# Reading an antibody interface on the Pam3 plug protein

The target is the plug gp18 domain-containing protein from the baseplate of cyanophage Pam3, possibly one domain of it. The binder is an antibody Fv, a heavy-chain and a light-chain variable domain.

Target sequence: MYKIKLKSMPYQEFHFTIRDCKLRVTLRYNSIGTQWFMDVYDVKKQKVIVQGAALVVGTPILWRSPTEYYFYLTDEEQLGLDPIFMDDLDSRCVLHVGLKSEVLDEAI

Starting binder, heavy chain then light chain: VH: QVQLVQSGAEVKKPGSSVKVSCKASGGSLRYRLVSWVRQAPGQGLEWMGGIIQFLDKINYAQKFQGRVTITADESSAYMELSSLRSEDTAVYYCATNGRFFELWRLAYWGQGTLVTVSS VL: DIQMTQSPSTLSASVGDRVTITCRASQNIDDKLAWYQQKPGKAPNLLIYKASNLQTGVPSRFSGSGSGTEFTLTISSLQPDDLATYYCQQSYKGVTFGQGTKVEVK

Predicted structure:
Amino acid sequence: MYKIKLKSMPYQEFHFTIRDCKLRVTLRYNSIGTQWFMDVYDVKKQKVIVQGAALVVGTPILWRSPTEYYFYLTDEEQLGLDPIFMDDLDSRCVLHVGLKSEVLDEAI
Amino acid sequence: QVQLVQSGAEVKKPGSSVKVSCKASGGSLRYRLVSWVRQAPGQGLEWMGGIIQFLDKINYAQKFQGRVTITADESSAYMELSSLRSEDTAVYYCATNGRFFELWRLAYWGQGTLVTVSS
Amino acid sequence: DIQMTQSPSTLSASVGDRVTITCRASQNIDDKLAWYQQKPGKAPNLLIYKASNLQTGVPSRFSGSGSGTEFTLTISSLQPDDLATYYCQQSYKGVTFGQGTKVEVK
């Protein structure tokens, strides 16, 4: 599991490598709907993985997708609250990325 | 912060079955592990089994294999113990994990359900 | 099955004492060890996970250490609220609890 350092900015983009996949991840804040969204693009495969996945706490993102990886958002204050403010991603909410195989191995 | 609320105490005769329920509020059980743990009067904690819904996986402790059935839906988990004996008299707890990737860390516990087996 | 053996079974200590409880696994469990506190009539409460990580809301006087087969729970300065029974739990292969350690006031 890796933690991704995020910023209090309404649009942010970063690259990440996991299991030989180079991913471009874009986070976008919608101030009208008070929601954060995530886009994931596989640079090597030149393929859109997901567009507009809502960042919600407690539900693994891309778990049902045919990827080897997933994303998971935690609320470090343990309130169970989705990120609704722009600065929620800078401290309270932490984005994790991991391999599905690691969860499956723990379940053995 | 999920809360687990269990069904009420039961009195059963030897040879019968009991089904204890565990309802989640403030969250879903869909992406959680639910474990069942019992404690006989004056005794230690004993793991009975657990269910991981998103993996379609159920694990039973060997001691209870064949007598215990664990099921769940999005909001509740159930444990059924059959062929009851007097030594099955215990408090039965359900418990669940806090984080998706920390399955076996029982961060949240139900209040317990006393099951008394007597003739 | 992985057996978890706690020692001592009962421990008497005064308020302010440093208390140490040991848990031994019958085989290597890496760091897959948790500690629970249980007071009479109550459900267990998670204290330590992954051998050394403090659960949120648990006082900093509690700490855990160890890996492999030998683990310790330490209370740096015993408080009246810490009088309880403590259990270790492995999750390397299935789940097994230790027999428990009862902490009493001397």
């Amino acid at each position: 599991m890796y933690k991704i350092k995020l910023k209090s900015m309404p649009y942010q983009e970063f690259h990440f490598t996991i299991r030989d996949c180079k991913l471009r991840v874009t986070l976008r804040y919608n101030s009208i709907g008070t929601q954060w969204f995530m886009d994931v693009y596989d640079v090597k495969k030149q393929k859109v993985i997901v567009q507009g996945a809502a960042l919600v706490v407690g539900t693994p993102i891309l778990w049902r997708s045919p990827t080897e990886y997933y994303f998971y958002l935690t609320d470090e204050e343990q309130l169970g609250l989705d990120p609704i403010f722009m600065d929620d991603l800078d401290s309270r909410c932490v984005l994790h990325v991991g391999l599905k195989s690691e969860v499956l191995d723990e379940a053995i | 912060q999920v809360q687990l609320v269990q069904s009420g105490a039961e009195v059963k005769k030897p040879g019968s079955s009991v089904k204890v329920s565990c309802k989640a509020s403030g969250g879903s059980l869909r992406y959680r592990l639910v474990s069942w743990v019992r404690q006989a009067p004056g005794q230690g904690l004993e793991w009975m089994g657990g269910i991981i819904q998103f993996l379609d996986k159920i694990n039973y402790a060997q001691k209870f294999q064949g007598r215990v059935t664990i099921t769940a839906d999005e909001s509740s988990a159930y444990m059924e113990l059959s062929s009851l004996r007097s030594e099955d008299t215990a408090v039965y707890y359900c418990a669940t994990n806090g984080r998706f990737f920390e399955l076996w860390r029982l961060a949240y516990w139900g209040q317990g359900t006393l099951v008394t087996v007597s003739s | 099955d992985i057996q978890m053996t706690q020692s001592p079974s009962t421990l008497s200590a005064s308020v302010g004492d440093r208390v140490t409880i040991t848990c031994r696994a019958s085989q290597n469990i890496d760091d897959k060890l948790a500690w629970y506190q249980q007071k009479p009539g109550k459900a267990p409460n998670l204290l330590i996970y992954k051998a050394s990580n403090l659960q949120t809301g648990v006082p900093s006087r509690f700490s855990g250490s160890g890996s492999g087969t030998e683990f310790t729970l330490t209370i740096s300065s015993l408080q009246p609220d810490d009088l309880a029974t403590y259990y270790c739990q492995q999750s390397y292969k299935g789940v097994t609890f230790g027999q428990g350690t009862k902490v009493e006031v001397k």

Residues are numbered sequentially along each chain shown. No experiment stands behind any effect on binding described here: structures and outcomes alike are computed, and whether any design really binds is unknown.

The target site combines strand residues (Tyr70, Tyr72, Thr74, Asp75, His96), nearby loops (Met1, Gly58 to Pro60, Trp63, Arg64, Glu76, Gln78) and the chain's end, from Val103 to Ile108. Much of it is hydrophobic or aromatic, with acidic Glu76 and Glu106 toward its edges. In the starting model the heavy chain makes most of the contacts. Each trial edits the template, the best design so far.

## Heavy-chain positions 54, 100 and 101

Trial 1. Tell me if heavy-chain Phe54→Asn compromises binding.

Prediction: Yes, binding is compromised. In the template, Phe54 in CDR-H2 lies against target Trp63 and Val103. Asn54 leaves both and makes only a backbone hydrogen bond to target Arg64. A small polar side chain probably cannot replace the lost aromatic surface. The template stays as it was.

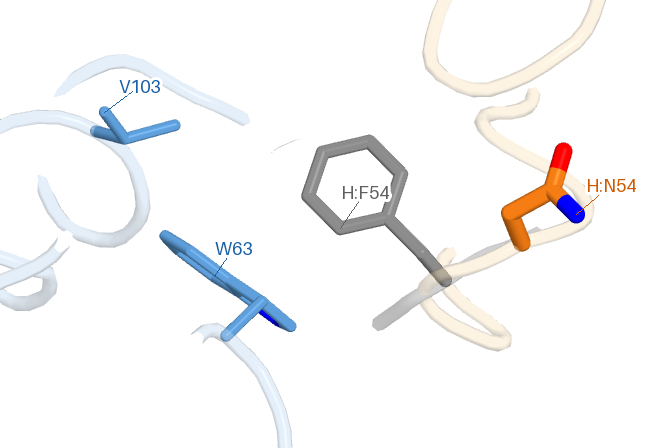
Heavy-chain Phe54→Asn near target Trp63 and Val103, with the old side chain in gray, the new one in orange and the target's residues in blue. Here and below, any dashes link polar atoms that lie close in one sampled model; the description keeps to bonds found in a majority of the models.

Trial 2. Would the variant with heavy-chain Phe100→Trp and Phe101→Leu outcompete the template for the target?

Prediction: No, plausibly it would lose. In CDR-H3, Trp100 keeps Phe100's packing on target Pro60, Trp63, Tyr70, Tyr72 and Val103, and adds Met1 and a hydrogen bond to Tyr70. Leu101 keeps Met1 but gives up Tyr72 and His96, perhaps because it lacks an aromatic ring. Heavy-chain Arg99 also loses its salt bridge with target Glu76. The trial can't divide the blame, and the template is unchanged.

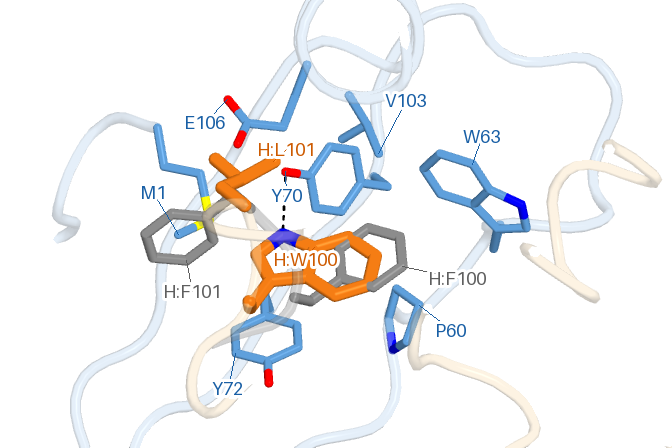
Heavy-chain Phe100→Trp and Phe101→Leu, with target residues including Met1, Trp63, Tyr72 and Val103.

## Heavy-chain positions 52 and 99

Trial 3. True or false: heavy-chain Ile52→Phe and Arg99→Pro, with light-chain Gln55→Asn, strengthen binding to the target.

Prediction: True, binding improves. This is surprising at position 99, where Pro gives up Arg's salt bridge with target Glu76 and hardly meets Tyr72. Phe52 still packs on target Ala107, as Ile52 did, and light-chain position 55 has no steady contact either way. Elsewhere, light-chain Lys32 gains a salt bridge with target Glu106, and heavy-chain Phe101 reaches Thr74. Those gains may outweigh the loss, but no single edit can be credited. All three enter the template.

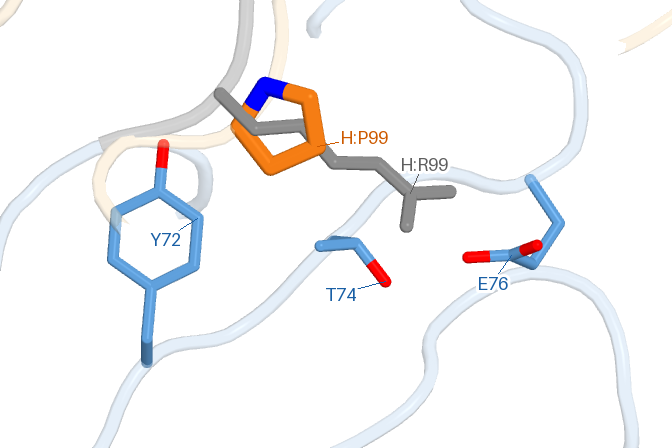
Heavy-chain Arg99→Pro near target Tyr72, Thr74 and Glu76.

Trial 4. Does heavy-chain Pro99→Tyr reduce binding to the target?

Prediction: No, it increases it. Where Pro99 does little, Tyr99 packs on target Thr74 and hydrogen-bonds to Glu76. Tyr likely suits this edge because it offers both an aromatic ring and a polar group. Heavy-chain Gln1 also gains a hydrogen bond to target Gln78, and Leu55 now touches Trp63. Tyr99 joins the template.

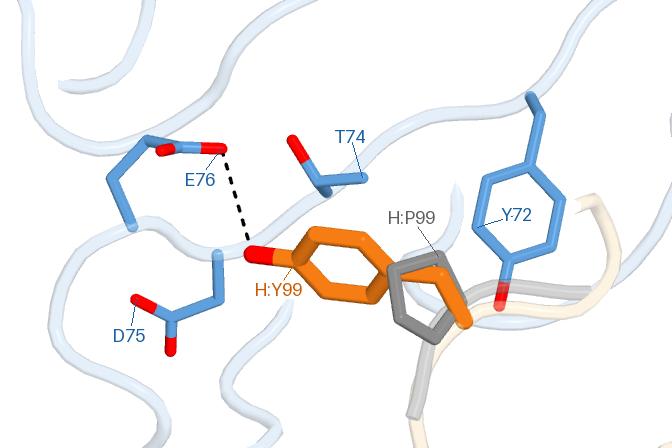
Heavy-chain Pro99→Tyr near target Tyr72, Thr74, Asp75 and Glu76.

## CDR-H1 and its neighbor at position 52

Trial 5. If we swap in the variant with heavy-chain Tyr31→Phe and Leu33→Val, does the binder hold onto the target any differently?

Prediction: Yes, it loses hold. Phe31 keeps Tyr31's packing on target Thr59 and Pro60, but Val33 no longer has Leu33's contact with Ile108. The smaller side chain may simply reach less far. Heavy-chain Leu55 also leaves target Trp63. Since both edits arrive together, neither is singled out, and the template carries on without them.

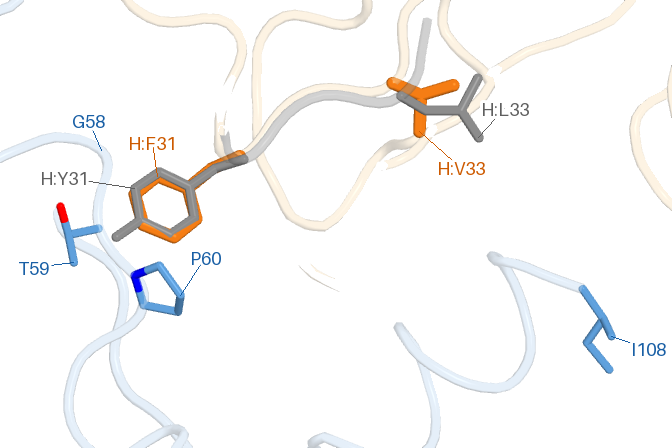
Heavy-chain Tyr31→Phe and Leu33→Val near target Gly58, Thr59, Pro60 and Ile108.

Trial 6. Tell me if heavy-chain Tyr31→Glu and Phe52→Ile compromise binding.

Prediction: They don't; they strengthen it. Glu31 drops Tyr31's contact with target Pro60 but hydrogen-bonds to Thr59, a plausible match of polar groups. Ile52, the residue the starting design had, trades Phe52's contact with target Val103 for one with Ile108 and keeps Ala107. The pair's effects can't be separated. Both edits enter the template.

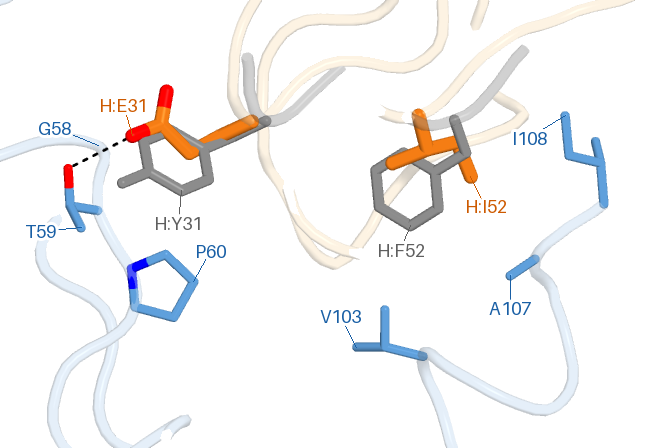
Heavy-chain Tyr31→Glu and Phe52→Ile, with target residues including Thr59, Pro60, Ala107 and Ile108.

## Heavy-chain positions 55 and 101

Trial 7. Would the variant with heavy-chain Leu55→Thr and Phe101→Tyr outcompete the template for the target?

Prediction: No, it would plausibly lose by a wide margin. Thr55 keeps target Leu104 but leaves Trp63, and Tyr101 keeps Met1 and Tyr72 but leaves Thr74 and His96. Thr is smaller and more polar than Leu, which probably suits Trp63 less well. Heavy-chain Gln1 also loses its hydrogen bonds with target Gln78. The shares of the two edits stay unknown, and the template stands.

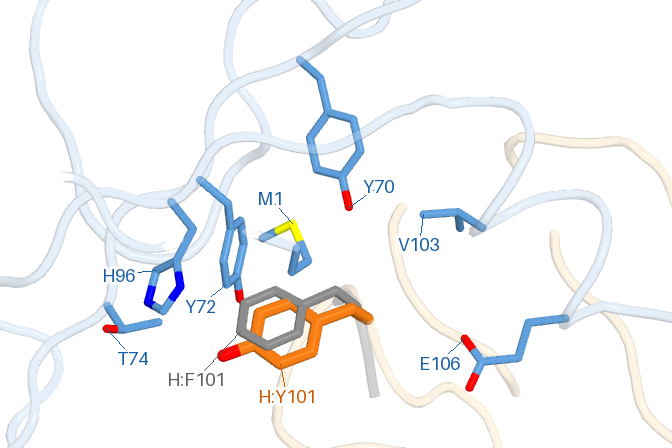
Heavy-chain Phe101→Tyr, with target residues including Met1, Tyr72, Thr74 and His96.

Trial 8. True or false: heavy-chain Phe101→Leu strengthens binding to the target.

Prediction: False; binding gets much weaker. This edit stands alone, so the loss belongs to it. Leu101 still packs on target Met1 and Tyr72, but Phe101's contacts with Thr74 and His96 disappear. Without a ring, Leu likely covers less of this surface. The template keeps Phe101.

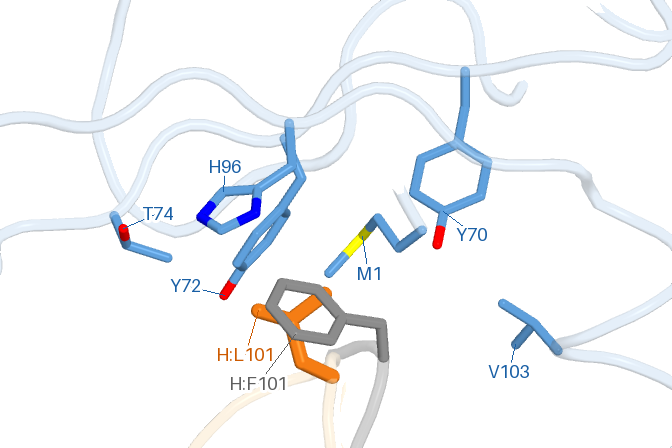
Heavy-chain Phe101→Leu, with target residues including Met1, Tyr72, Thr74 and His96.

Trial 9. Does the pair of heavy-chain edits Leu55→Val and Phe101→Tyr reduce binding to the target?

Prediction: Yes, it reduces it. Val55 keeps both of Leu55's partners, target Trp63 and Leu104. Tyr101 holds Met1, Tyr72 and His96 but loses Thr74. Tyr's added hydroxyl may fit this spot poorly, though the pair doesn't prove it. The template is retained.

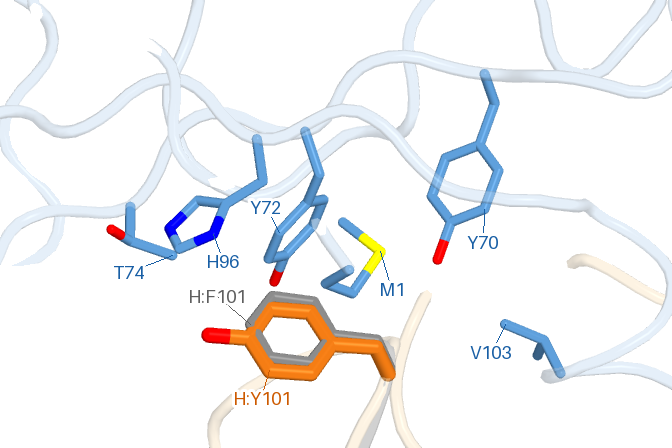
Heavy-chain Phe101→Tyr, with target residues including Met1, Tyr72, Thr74 and His96.

## The CDR-H3 center and the CDR-H2 flank

Trial 10. If we swap in the heavy-chain Phe100→Tyr variant, does the binder hold onto the target any differently?

Prediction: Yes, it loses a great deal of its hold. Yet Tyr100 keeps every contact of Phe100: packing on target Pro60, Trp63, Tyr70, Tyr72 and Val103, plus the backbone hydrogen bond to Tyr72. The changes are elsewhere, where heavy-chain Glu31 loses target Thr59 and Gln1 loses its hydrogen bond to Gln78. An extra polar group in a mostly hydrophobic setting may be costly, but the contacts don't show it. Phe100 remains in the template.

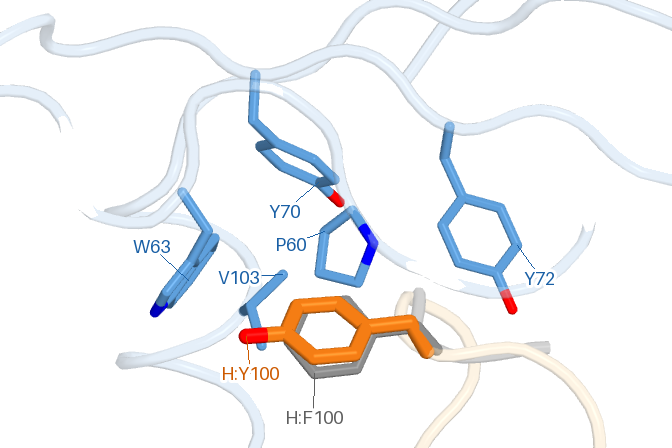
Heavy-chain Phe100→Tyr near target Pro60, Trp63, Tyr70, Tyr72 and Val103.

Trial 11. Tell me if heavy-chain Gly50→Val, Leu55→Pro and Tyr99→Val together compromise binding.

Prediction: Yes, binding is badly compromised. Pro55 keeps target Leu104 but loses Trp63. Val99 loses Thr74 and the hydrogen bond to Glu76, which a purely hydrocarbon side chain cannot make. Position 50 has little contact before or after. The three edits can't be ranked, and none is carried forward.

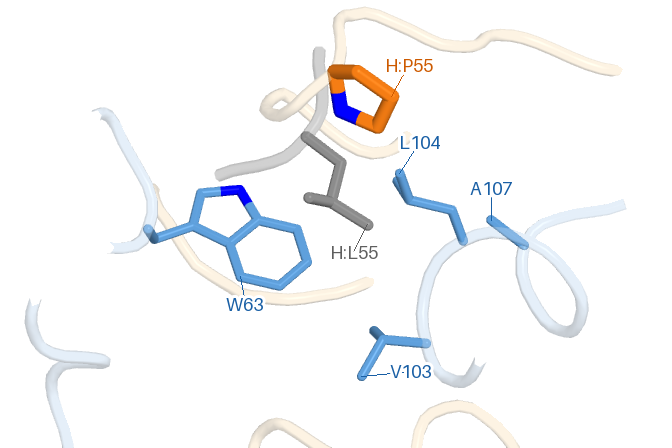
Heavy-chain Leu55→Pro near target Trp63, Val103, Leu104 and Ala107.

Trial 12. Would the variant with heavy-chain Asn59→Asp and Phe101→Ile outcompete the template for the target?

Prediction: No, plausibly it would lose heavily. Asp59 still packs on target Ile108, as Asn59 does. Ile101 keeps Met1, Tyr72 and His96 and adds Tyr70, but loses Thr74. Losing the aromatic ring at 101 may matter again, though Asp59's new negative charge could contribute. The template does not change.

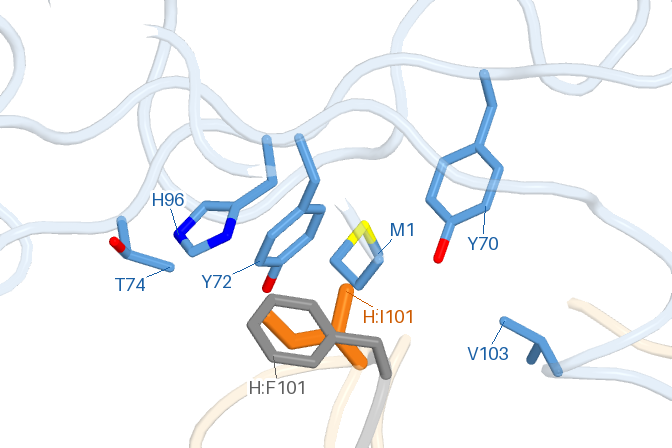
Heavy-chain Phe101→Ile, with target residues including Met1, Tyr70, Tyr72 and His96.

Trial 13. True or false: heavy-chain Phe100→Leu strengthens binding to the target.

Prediction: False; binding gets far weaker. Leu100, like Tyr100 before it, keeps all of Phe100's listed partners and the backbone hydrogen bond to target Tyr72. Contacts at the position therefore don't explain the drop. Leu lacks a ring to set against the target's aromatic residues, which is a possible reason. Phe100 stays.

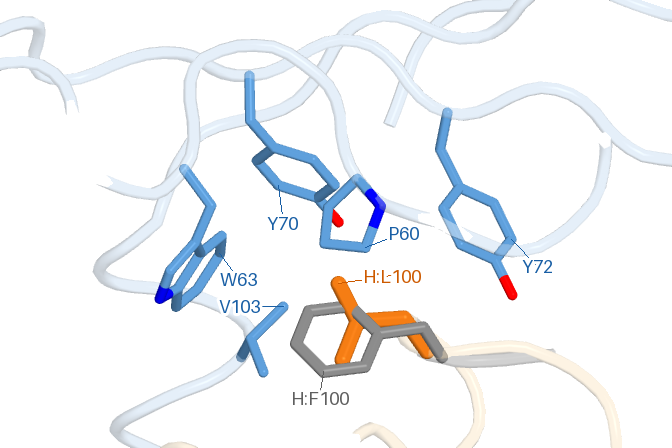
Heavy-chain Phe100→Leu near target Pro60, Trp63, Tyr70, Tyr72 and Val103.

## The CDR-H3 edge beside the light chain

Trial 14. Do heavy-chain Tyr99→Asn and Trp104→Leu, with light-chain Lys50→Val, reduce binding to the target?

Prediction: No, binding holds at about the same level. Asn99 keeps target Tyr72 but loses Thr74 and Glu76. Leu104 keeps packing on Glu106 but loses Ile108 and the side chain's hydrogen bond to Glu106's backbone. Light-chain position 50 matters little to the contacts. In apparent compensation, heavy-chain Leu103 gains a backbone hydrogen bond to target Glu106, and light-chain Lys32 moves its salt bridge from Glu106 to Asp105. With no gain, the template stays put.

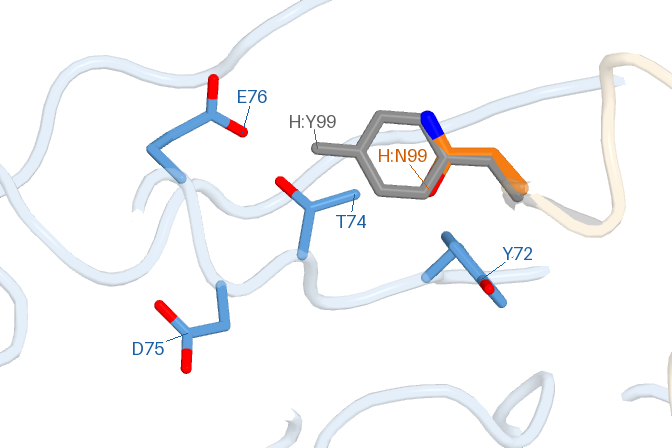
Heavy-chain Tyr99→Asn near target Tyr72, Thr74, Asp75 and Glu76.

Trial 15. If we swap in the heavy-chain Leu103→Asn variant, does the binder hold onto the target any differently?

Prediction: Yes, it holds on far less well. Leu103 packs on target Ala107. The model can't place Asn103 reliably, so its contacts can't be read. Replacing a hydrophobic side chain with a polar one beside Ala107 is a likely part of the problem. The template keeps Leu103.

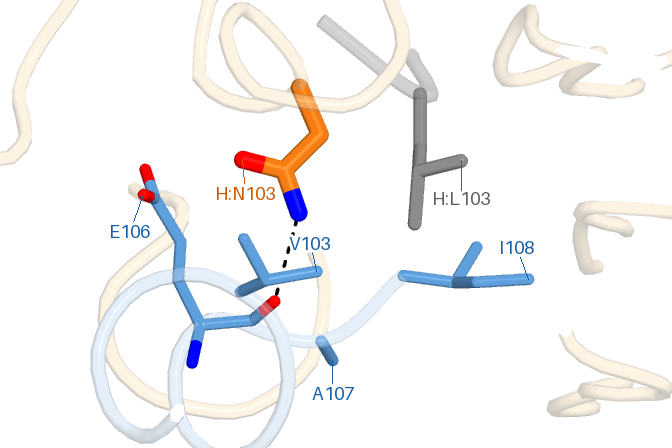
Heavy-chain Leu103→Asn near target Val103, Glu106, Ala107 and Ile108.

Trial 16. Tell me if heavy-chain Tyr99→Arg and Trp104→Glu compromise binding.

Prediction: Yes, binding is severely compromised. Arg99 packs on target Thr74 and forms a salt bridge with Glu76, a sensible pairing of charges. Glu104, however, gives up Trp104's contacts and sits near target Glu106, where two negative charges probably repel. That makes Glu104 the likelier culprit, not a proven one. Neither edit is kept.

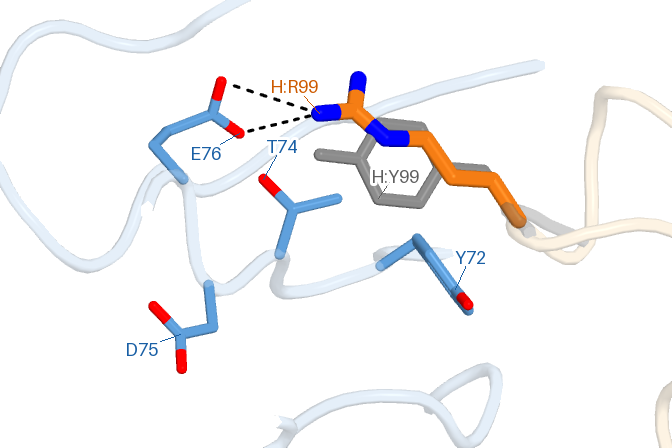
Heavy-chain Tyr99→Arg near target Tyr72, Thr74, Asp75 and Glu76.

Trial 17. Would the variant with heavy-chain Phe54→Leu and Phe100→Tyr outcompete the template for the target?

Prediction: No, plausibly it would lose by a large margin. Neither new side chain has a dependable modelled position, so the contacts explain nothing here. Phe100→Tyr alone already brings a large predicted loss, and what Leu54 adds is unknown. The template is left as it was.

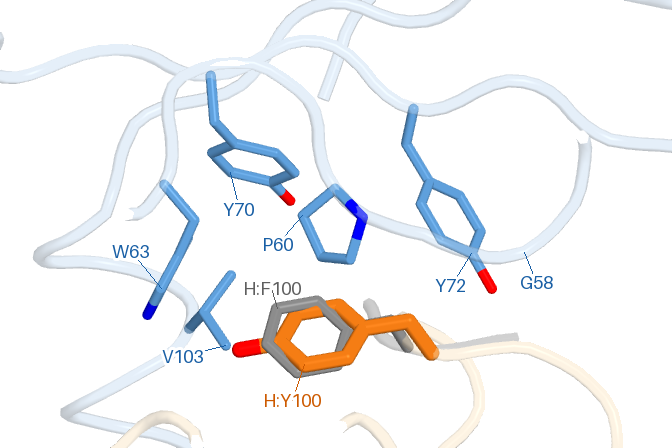
Heavy-chain Phe54→Leu and Phe100→Tyr trial, showing Phe100→Tyr with target residues including Pro60, Trp63, Tyr70 and Tyr72.

## What this target wants from a binder

The best design is the template from trial 6, predicted to bind far better than the start. It differs by heavy-chain Tyr31→Glu and Arg99→Tyr and light-chain Gln55→Asn.

Final binder, heavy chain then light chain: VH: QVQLVQSGAEVKKPGSSVKVSCKASGGSLRERLVSWVRQAPGQGLEWMGGIIQFLDKINYAQKFQGRVTITADESSAYMELSSLRSEDTAVYYCATNGYFFELWRLAYWGQGTLVTVSS VL: DIQMTQSPSTLSASVGDRVTITCRASQNIDDKLAWYQQKPGKAPNLLIYKASNLNTGVPSRFSGSGSGTEFTLTISSLQPDDLATYYCQQSYKGVTFGQGTKVEVK

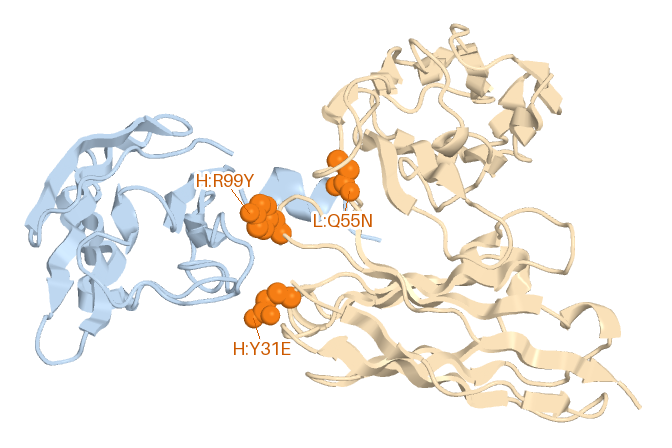
The whole final complex, with the target in pale blue, the binder in pale orange and the side chains that differ from the start as orange spheres.

The predictions favor a hydrophobic heavy-chain center. Phe100 faces target Trp63, Tyr70, Tyr72 and Val103, and Tyr or Leu alone there costs a lot even with the contacts kept. Phe101 serves Met1, Tyr72, Thr74 and His96; Leu alone fails badly, and Tyr and Ile appear only in losing combinations. Phe54 is favored over Asn against Trp63. Leu103 is favored over Asn beside Ala107. Leu55 looks useful against Trp63 and Leu104, but its replacements were never tested alone.

The edges call for polar groups. At position 99, Tyr beats Pro outright by meeting Thr74 and Glu76, yet Asn is tolerated in one combination. Glu31 near Thr59 belongs to a winning pair, so its own share is uncertain. From the light chain, Lys32 offers a positive charge to acidic Glu106.

What the predictions advise against is polar or ringless replacements at 100 and 101, Asn at 54 or 103, and, more tentatively, a negative charge at 104 close to Glu106. Kept contacts alone are no guarantee, as position 100 shows.